Substitutions in a minibinder against archaeal ADP-ribose pyrophosphatase

The target is an ADP-ribose pyrophosphatase from Archaea.

Target sequence: MSITRSSHRDGAKAFIQRGSEVLVTRERRSDGSIYYSLPGGGIEPGESTHDAVKRELSEELGCAGTVGNCLGSCSYTHQSIDATTEYELFAVRLHGEPAPDEREGIVGVEWHRPAAVPELMLDPLAEAVRQTTSPAAPK

Starting binder sequence: SNEKKRQLYAKIQMVADAHHMDFSESMSPEQLEEMILSVLFALIDEGNDELIDQVAALGEEVLAEQ

Structure prediction before any mutation:
């Protein structure tokens, strides 16, 4: 059986707004280069999507958060392998100030308008952010 | 081949270190296959197309030799 046949992974990302801007993470690849993403990651076995987002906020940003509605999703498939990651994007109100954890590969955070996210943001997430136009922050 | 296995293991170790995965060269073929898949998902999350291609190709070849 090929290691690339019909594999998938589910994840969840946090869409954290402050005014008209969304929080993006500046992250380091395995080869040391920089890219941008949203806080979040894979859902662990037996974990709800909301609990996954809360866990990732704690790990990546050292913060608690209130998780609201799903705002959208994006799929990421590499063309040379049959493997797919699907991320659901959730509205999140962050409790406290984010403290990026470099041990998790998070080297910084930036606030950007959805239409003006960094050029190095992963394309599927950048597109999903651009399509997410006015979520209400959860109470 | 031993050279391709060495190349694969070096790339797996690099990704495992960056993503805090445990990798051992003594893994069984089944464990290695699972590790390669985990590495590929991590590389997909990074958008690292060149490494995805390299690991996928080396992984297929090395697993076929097991």
């Amino acid at each position: 059986m090929s290691i690339t046949r019909s594999s998938h992974r589910d994840g969840a990302k946090a869409f954290i707004q402050r005014g008209s801007e969304v929080l993006v993470t500046r992250e380091r690849r395995s080869d040391g280069s920089i890219y941008y993403s949203l806080p979040g990651g894979g859902i662990e076995p037996g974990e709800s999507t909301h609990d996954a987002v809360k866990r990732e906020l704690s790990e990546e940003l050292g913060c608690a958060g209130t998780v609201g509605n799903c705002l959208g999703s994006c799929s990421y498939t590499h063309q040379s392998i049959d493997a797919t990651t699907e991320y659901e994007l959730f509205a999140v109100r962050l409790h406290g100030e984010p403290a990026p954890d470099e041990r998790e590969g998070i080297v910084g955070v930036e606030w950007h308008r959805p239409a003006a996210v960094p050029e190095l943001m992963l394309d599927p997430l950048a597109e999903a952010v651009r399509q997410t136009t006015s979520p209400a922050a959860p109470k | 081949s031993n050279e391709k296995k060495r190349q694969l293991y070096a790339k797996i170790q690099m990704v495992a270190d960056a993503h805090h995965m445990d990798f051992s060269e003594s893994m069984s073929p089944e464990q290695l296959e699972e590790m390669i898949l985990s590495v590929l998902f991590a590389l997909i999350d990074e958008g690292n197309d060149e490494l995805i291609d390299q690991v996928a190709a080396l992984g297929e070849e090395v697993l076929a030799e097991q």

Nothing here has been measured in the laboratory: every structure and every effect on binding is a model's prediction.

1. Following the substitution of binder Gly47 to Phe, the complex is predicted to be about equally stable. The loop glycine only grazes target Arg29 and Leu122, whereas Phe47 rests against target Tyr35, Tyr76, Tyr87 and Leu122 and hydrogen-bonds to Arg29 through its backbone. Losses elsewhere may offset this, including the hydrogen bond from binder His20 to the backbone of target Arg103. The starting design remains the baseline.

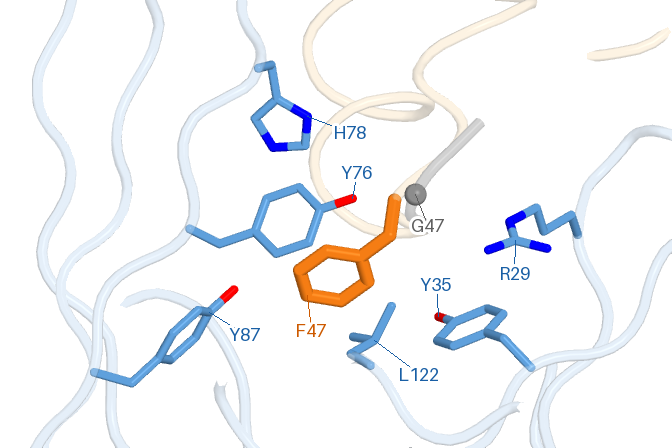
Binder Gly47 to Phe, with the old residue in gray, the new side chain in orange, and target residues including Arg29, Tyr35, Tyr76, Tyr87 and Leu122 in blue. The close-ups each come from a single predicted structure, whose polar contacts are dashed; the description keeps to bonds found in a majority of the models.

2. Our model suggests that changing binder Glu46 to Thr greatly hinders recognition of the target. At the end of helix 2, the glutamate lies against target Arg29, Ser30 and Tyr35. It hydrogen-bonds to the side chain and backbone of Ser30, and through its own backbone to Arg29. Threonine may be too short to do the same, but the variant cannot be placed reliably, so its contacts are unknown. Glu46 stays.

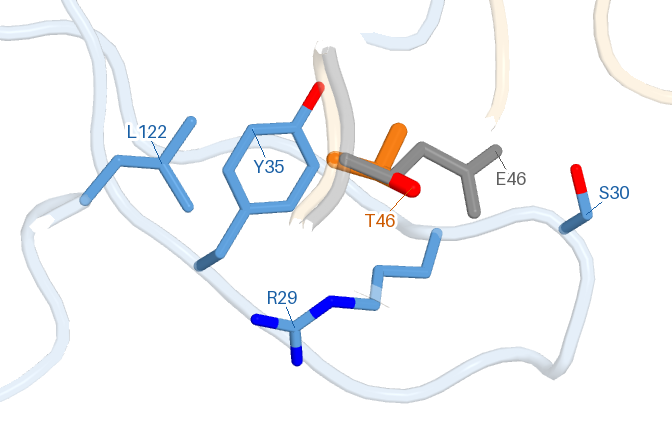
Binder Glu46 to Thr, laid onto the earlier design's pose, with target Arg29, Ser30, Tyr35 and Leu122.

3. Changing binder Ile44 to Met probably improves binding, according to the model. In helix 2, the isoleucine touches target Tyr76, His78 and Ile81. Methionine gives up His78, keeps the others, and reaches target Thr77, Ala83 and Thr84. Its longer, unbranched chain plausibly follows this partly nonpolar surface better than a stiff, branched one. This variant becomes the baseline.

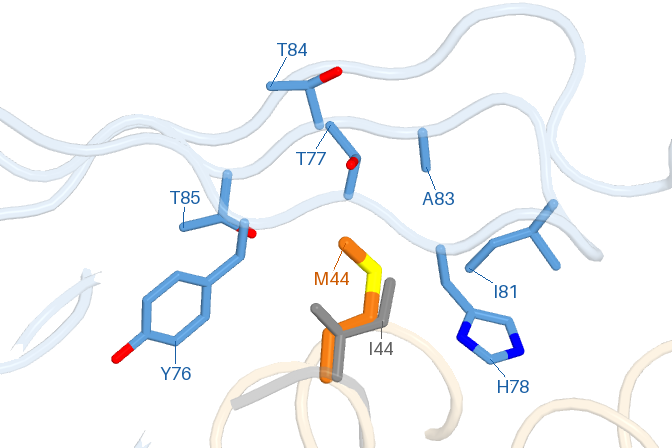
Binder Ile44 to Met, with target Tyr76, Thr77, His78, Ile81, Ala83 and Thr84.

4. With binder Ile52 changed to Trp, predicted affinity appears lower than the baseline's. The helix 3 isoleucine sits against target His78 and Ile81, and tryptophan trades Ile81 for target Ala83. Meanwhile binder Leu37, Leu40 and Phe41 lose touch with target Ser7, Ile81 and Ala83, respectively. The bulky ring may be crowding helix 2 out of position. Ile52 is kept.

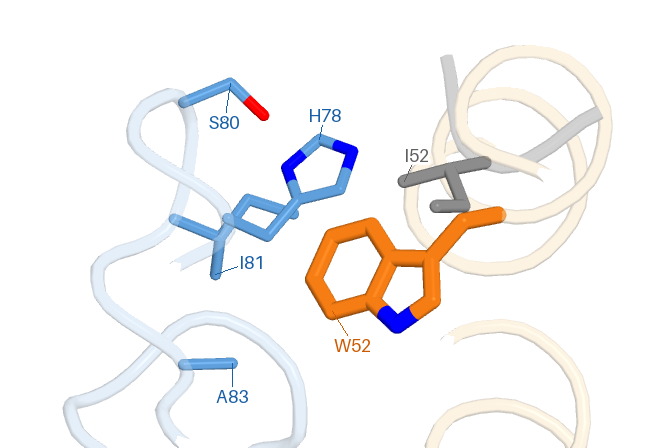
Binder Ile52 to Trp, with target His78, Ser80, Ile81 and Ala83.

5. On changing binder Ser26 to Asp, predicted binding stays about where it was. Neither residue makes a lasting contact with the target from this loop, which probably explains why the added charge matters little. Binder Leu40 picks up a contact with target Ile3 without evident benefit, and the baseline is unchanged.

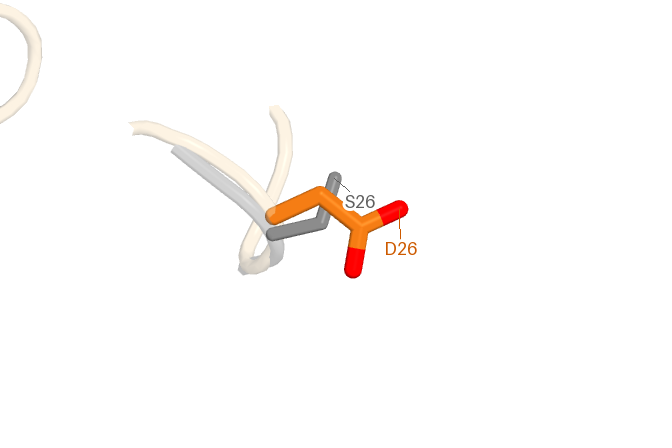
Binder Ser26 to Asp, with no target residue close enough to be drawn.

6. For binder Glu60 to Leu, computed binding moves in neither direction. The helix 3 glutamate brushes target Met1, Ser2 and Ile3, while leucine settles against target Thr4. Elsewhere, binder Leu37 leaves target Ser7, and binder Met44 exchanges target Thr77 and Ile81 for His78. Packing seems to be redistributed with no net gain, so Glu60 remains.

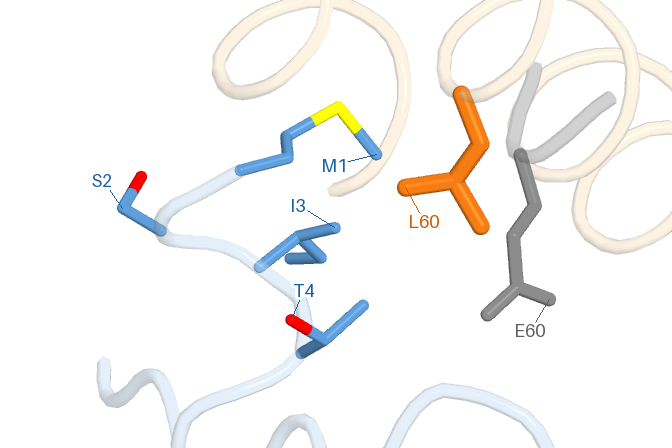
Binder Glu60 to Leu, with target Met1, Ser2, Ile3 and Thr4.

7. After the substitution of binder Leu37 to Gln, the modelled complex is about as stable as before. Leucine in helix 2 leans on target Thr4 and Ser7, and glutamine instead hydrogen-bonds to Ser7. Binder Met44 also loses target Thr77 and Ile81. A neutral amide suits a serine hydroxyl, and that bond may roughly repay the lost packing. The baseline keeps Leu37.

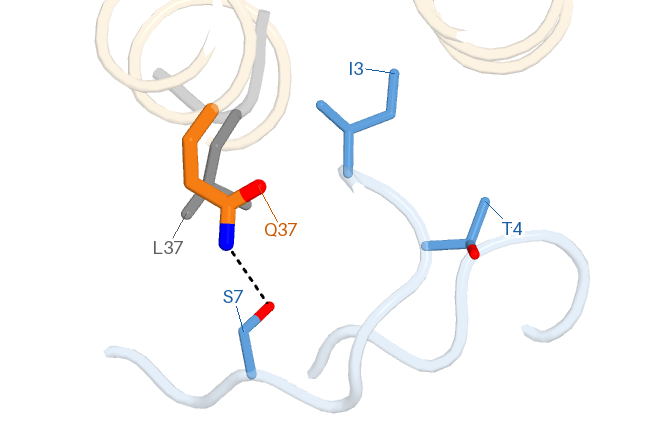
Binder Leu37 to Gln, with target Ile3, Thr4 and Ser7.

8. The model suggests that changing binder Asp49 to Asn has little effect on recognition. Both residues lie against target His78 from the start of helix 3, and asparagine adds a hydrogen bond to target Tyr76. Binder Met44 shifts from target Thr77 and Ile81 to His78. The negative charge at position 49 seems dispensable, but the substitution is not carried forward.

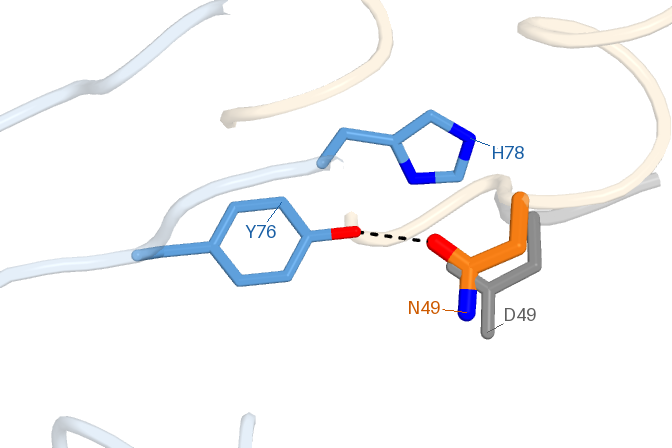
Binder Asp49 to Asn, with target Tyr76 and His78.

9. Changing binder Phe41 to Lys probably makes no real difference to predicted binding. The helix 2 ring covers target Ser7, His8, Arg9 and Ala83, whereas lysine only skims Arg9. Other packing is lost too, but binder Met14, Val15 and Leu37 gain contacts with target Asp31, Ser30 and Ile3, respectively, which may compensate. A residue with broad contacts is not necessarily essential. Phe41 stays in the baseline.

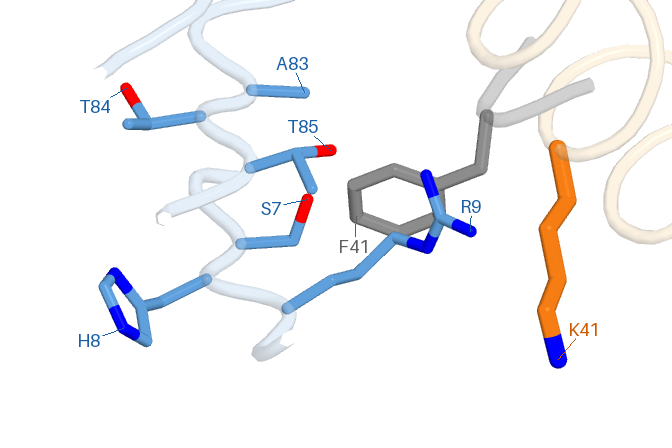
Binder Phe41 to Lys, with target Ser7, His8, Arg9 and Ala83.

10. The binder's Ser38 to Asp variant appears to have higher computed affinity than the baseline. Serine makes no persistent target contact from this helix 2 position, while aspartate forms a salt bridge with target Arg9. Binder Asp45 gives up its own bridge to that arginine, which suggests that position 38 is the better place from which to meet the positive charge. Asp38 joins Met44 in the new baseline.

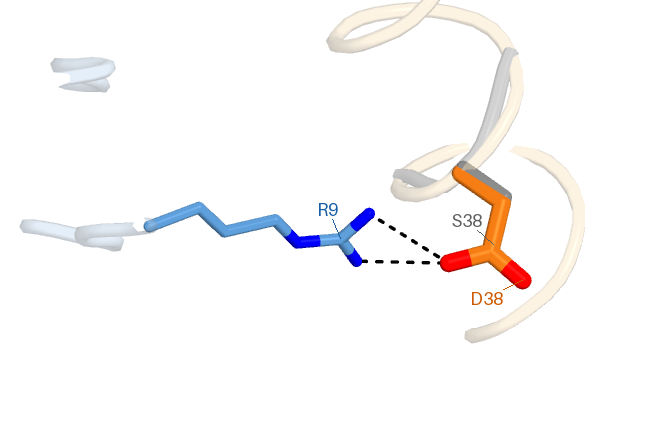
Binder Ser38 to Asp, with target Arg9.

11. On changing binder Asp53 to Tyr, predicted binding drops sharply. The helix 3 aspartate hydrogen-bonds to target His78 and Ser80, but tyrosine merely rests against Ser80. Binder Leu37 and Met44 also lose target Ser7 and Thr77, respectively. The likely lesson is that a large ring cannot replace a carboxylate's hydrogen bonding to this polar part of the target loop. Asp53 is retained.

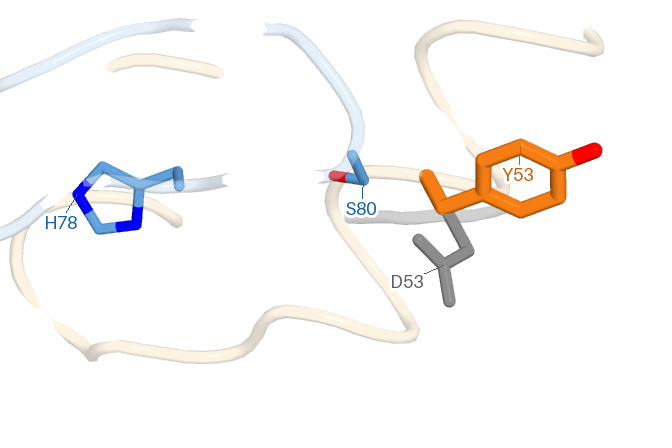
Binder Asp53 to Tyr, with target His78 and Ser80.

12. For binder Phe41 to Trp, the net effect on modelled binding is close to none. Tryptophan preserves the contacts with target Ser7, His8, Arg9 and Ala83 and extends to Thr84. Among other shifts, binder Asp49 gains a hydrogen bond to target Tyr76, while binder Ile36 loses target Ile3 and binder Leu37 loses target Thr4 and Ser7. Gains and losses appear to cancel, and the baseline stands.

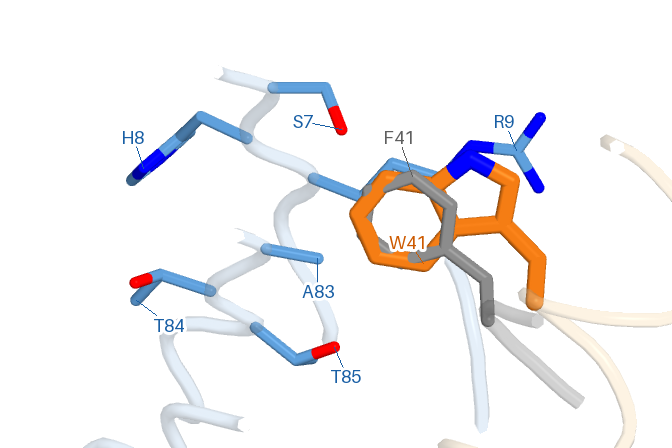
Binder Phe41 to Trp, with target Ser7, His8, Arg9, Ala83 and Thr84.

13. Following the substitution of binder Glu46 to Val, the complex is predicted to be far less stable. Valine has no side-chain group that could take over glutamate's hydrogen bonding to target Ser30. As with threonine, no dependable bound structure emerges, so it is only an inference that short, branched residues lack the reach and chemistry needed here. Glu46 is kept.

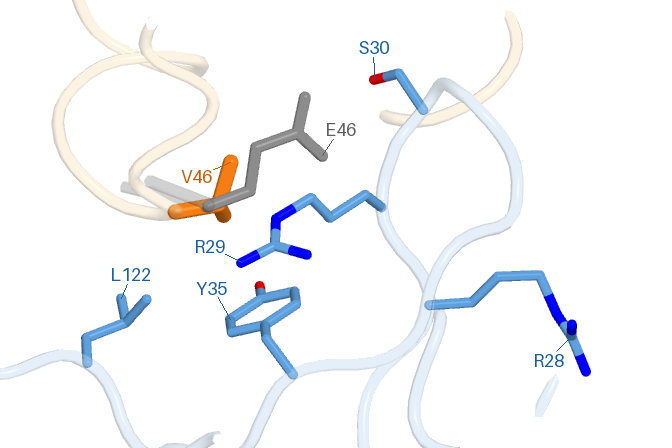
Binder Glu46 to Val, laid onto the earlier design's pose, with target Arg28, Arg29, Ser30 and Tyr35.

14. Our model suggests that changing binder Asp38 to Ile strongly hinders recognition. The salt bridge from this position to target Arg9 disappears, and isoleucine finds no stable partner. Binder Asp45 resumes its bridge to that arginine without rescuing the variant, and binder Leu37 loses target Thr4. This supports the inference that the placement of the acid matters. Asp38 stays.

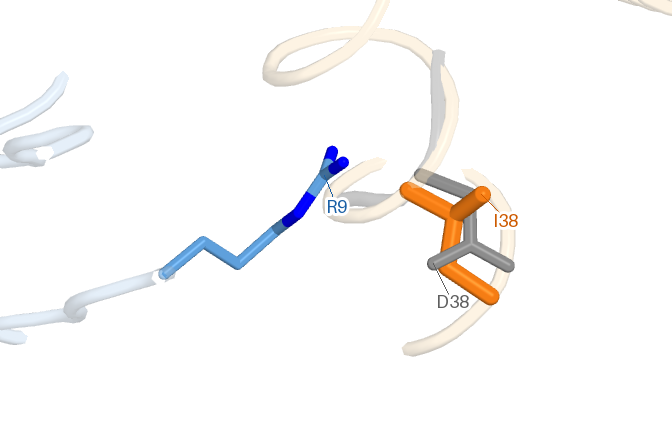
Binder Asp38 to Ile, with target Arg9.

15. Changing binder Glu46 to Asp is expected to impair binding severely. Aspartate keeps the backbone hydrogen bond to target Arg29, still lies against Arg29 and Tyr35, and adds a hydrogen bond to Tyr35. However, it loses all contact with target Ser30, which binder Met14 also leaves. Since the charge is unchanged, glutamate's extra methylene probably matters because it brings the carboxylate to that serine. The baseline keeps Glu46.

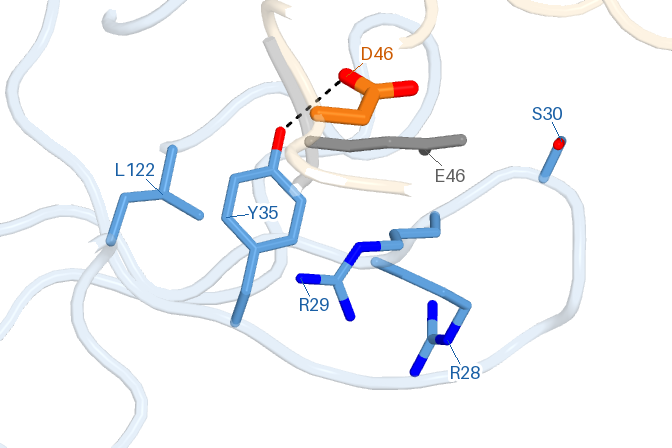
Binder Glu46 to Asp, with target Arg28, Arg29, Ser30 and Tyr35.

16. With binder Asp53 changed to Glu, predicted affinity seems about the same as the baseline's. Glutamate keeps the hydrogen bond to target Ser80 but not the one to target His78. Binder Asp49 gains a bond to target Tyr76, and some packing is lost elsewhere. Set beside the tyrosine variant, this suggests that an acid of either length will serve if it bonds to target Ser80. Asp53 remains.

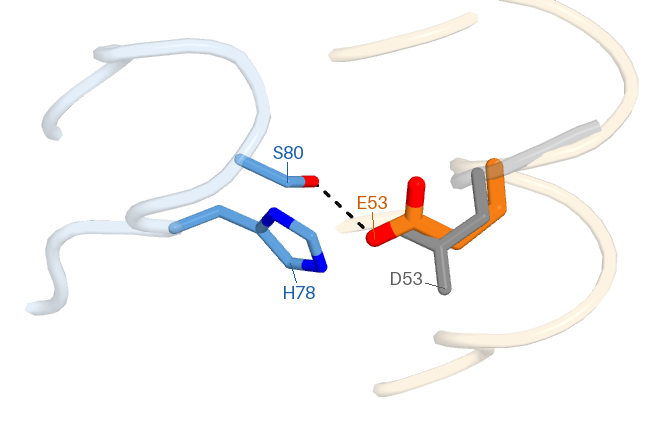
Binder Asp53 to Glu, with target His78 and Ser80.

17. On changing binder Phe41 to Tyr, computed binding goes down. Tyrosine retains the ring's packing and adds hydrogen bonds to target Ser7 and to the backbone of Ser7 and His8. Binder Leu37 and Met44 lose target Ser7 and Thr77, respectively, but the same losses are tolerated in the previous variant. The contacts do not explain this result, although removing water from the hydroxyl may carry a cost. Phe41 is retained.

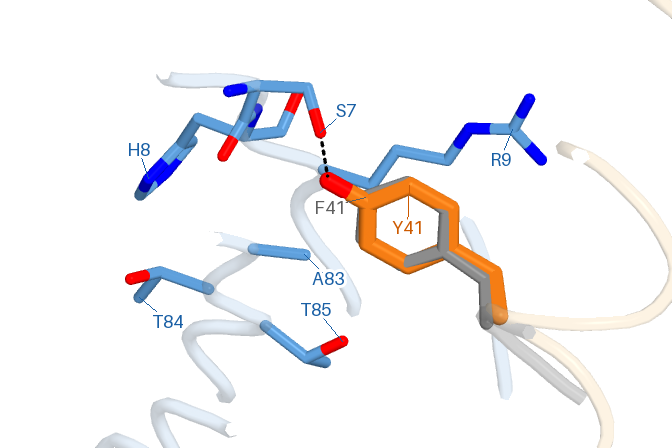
Binder Phe41 to Tyr, with target Ser7, His8, Arg9 and Ala83.

18. For binder Glu33 to Asp, predicted binding shows no clear movement. Early in helix 2, the glutamate has only a glancing contact with target Ile3. Aspartate forms a salt bridge and a backbone hydrogen bond with target Arg5, while binder Ile36 and Leu37 come away from target Ile3 and Thr4, respectively. The polar gain may simply balance the lost packing, and the baseline is unchanged.

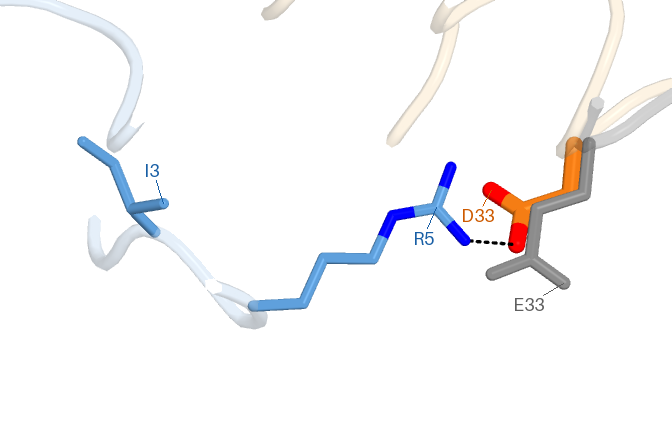
Binder Glu33 to Asp, with target Ile3 and Arg5.

19. After the substitution of binder Leu37 to Glu, the modelled complex is less stable. Glutamate abandons leucine's contacts with target Thr4 and Ser7 to lie against target Arg5 and form a salt bridge with it. Binder Met44 also loses target Thr77. Similarly sized glutamine is tolerated in an earlier baseline, so the charge may be at fault, perhaps because it now sits beside binder Asp38. Leu37 stays.

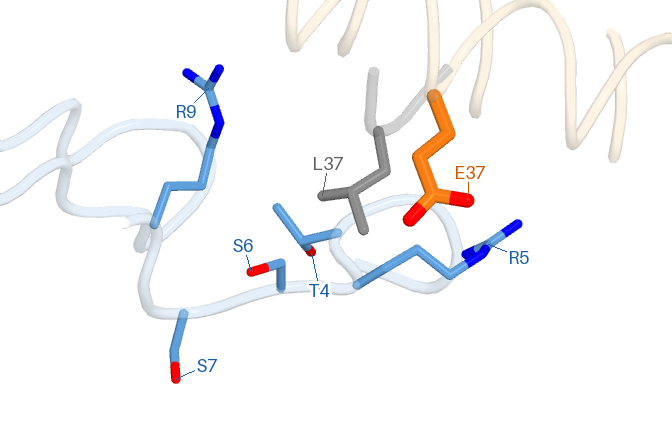
Binder Leu37 to Glu, with target Thr4, Arg5, Ser7 and Arg9.

The best design overall carries Ile44 to Met and Ser38 to Asp. It is predicted to bind far better than the starting design, and its interface is modelled with confidence.

Final binder sequence: SNEKKRQLYAKIQMVADAHHMDFSESMSPEQLEEMILDVLFALMDEGNDELIDQVAALGEEVLAEQ

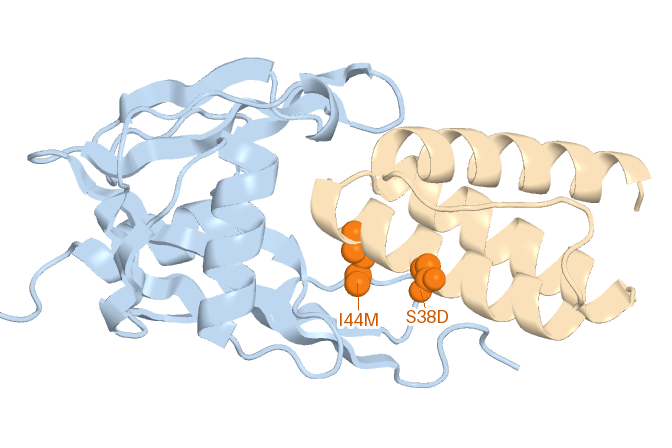
The whole final complex, with the target in pale blue, the binder in pale orange, and the substituted binder side chains Asp38 and Met44 as orange spheres.

The predictions favor a binder with carefully placed acids on helices 2 and 3. Binder position 46 calls for glutamate, apparently to reach target Ser30 while lying against target Arg29 and Tyr35. Position 38 favors aspartate paired with target Arg9, and position 53 accepts aspartate or glutamate hydrogen-bonded to target Ser80. Alongside these polar anchors, the predictions favor nonpolar side chains of moderate size around target Ile81: methionine at binder position 44, extending to target Thr77, Ala83 and Thr84, and isoleucine at binder position 52, also touching target His78.

Other binder positions allow more freedom in the model. Position 41 accepts phenylalanine, tryptophan or lysine, position 37 accepts leucine or glutamine, and the substitutions tried at 26, 33, 47, 49 and 60 change little. The predictions weigh most heavily against threonine, valine or aspartate at 46, isoleucine at 38 and tyrosine at 53, and also against tryptophan at 52, tyrosine at 41 and glutamate at 37. They favor judging each new contact by what happens across the whole interface, since an added ring, hydrogen bond or salt bridge often comes with losses elsewhere.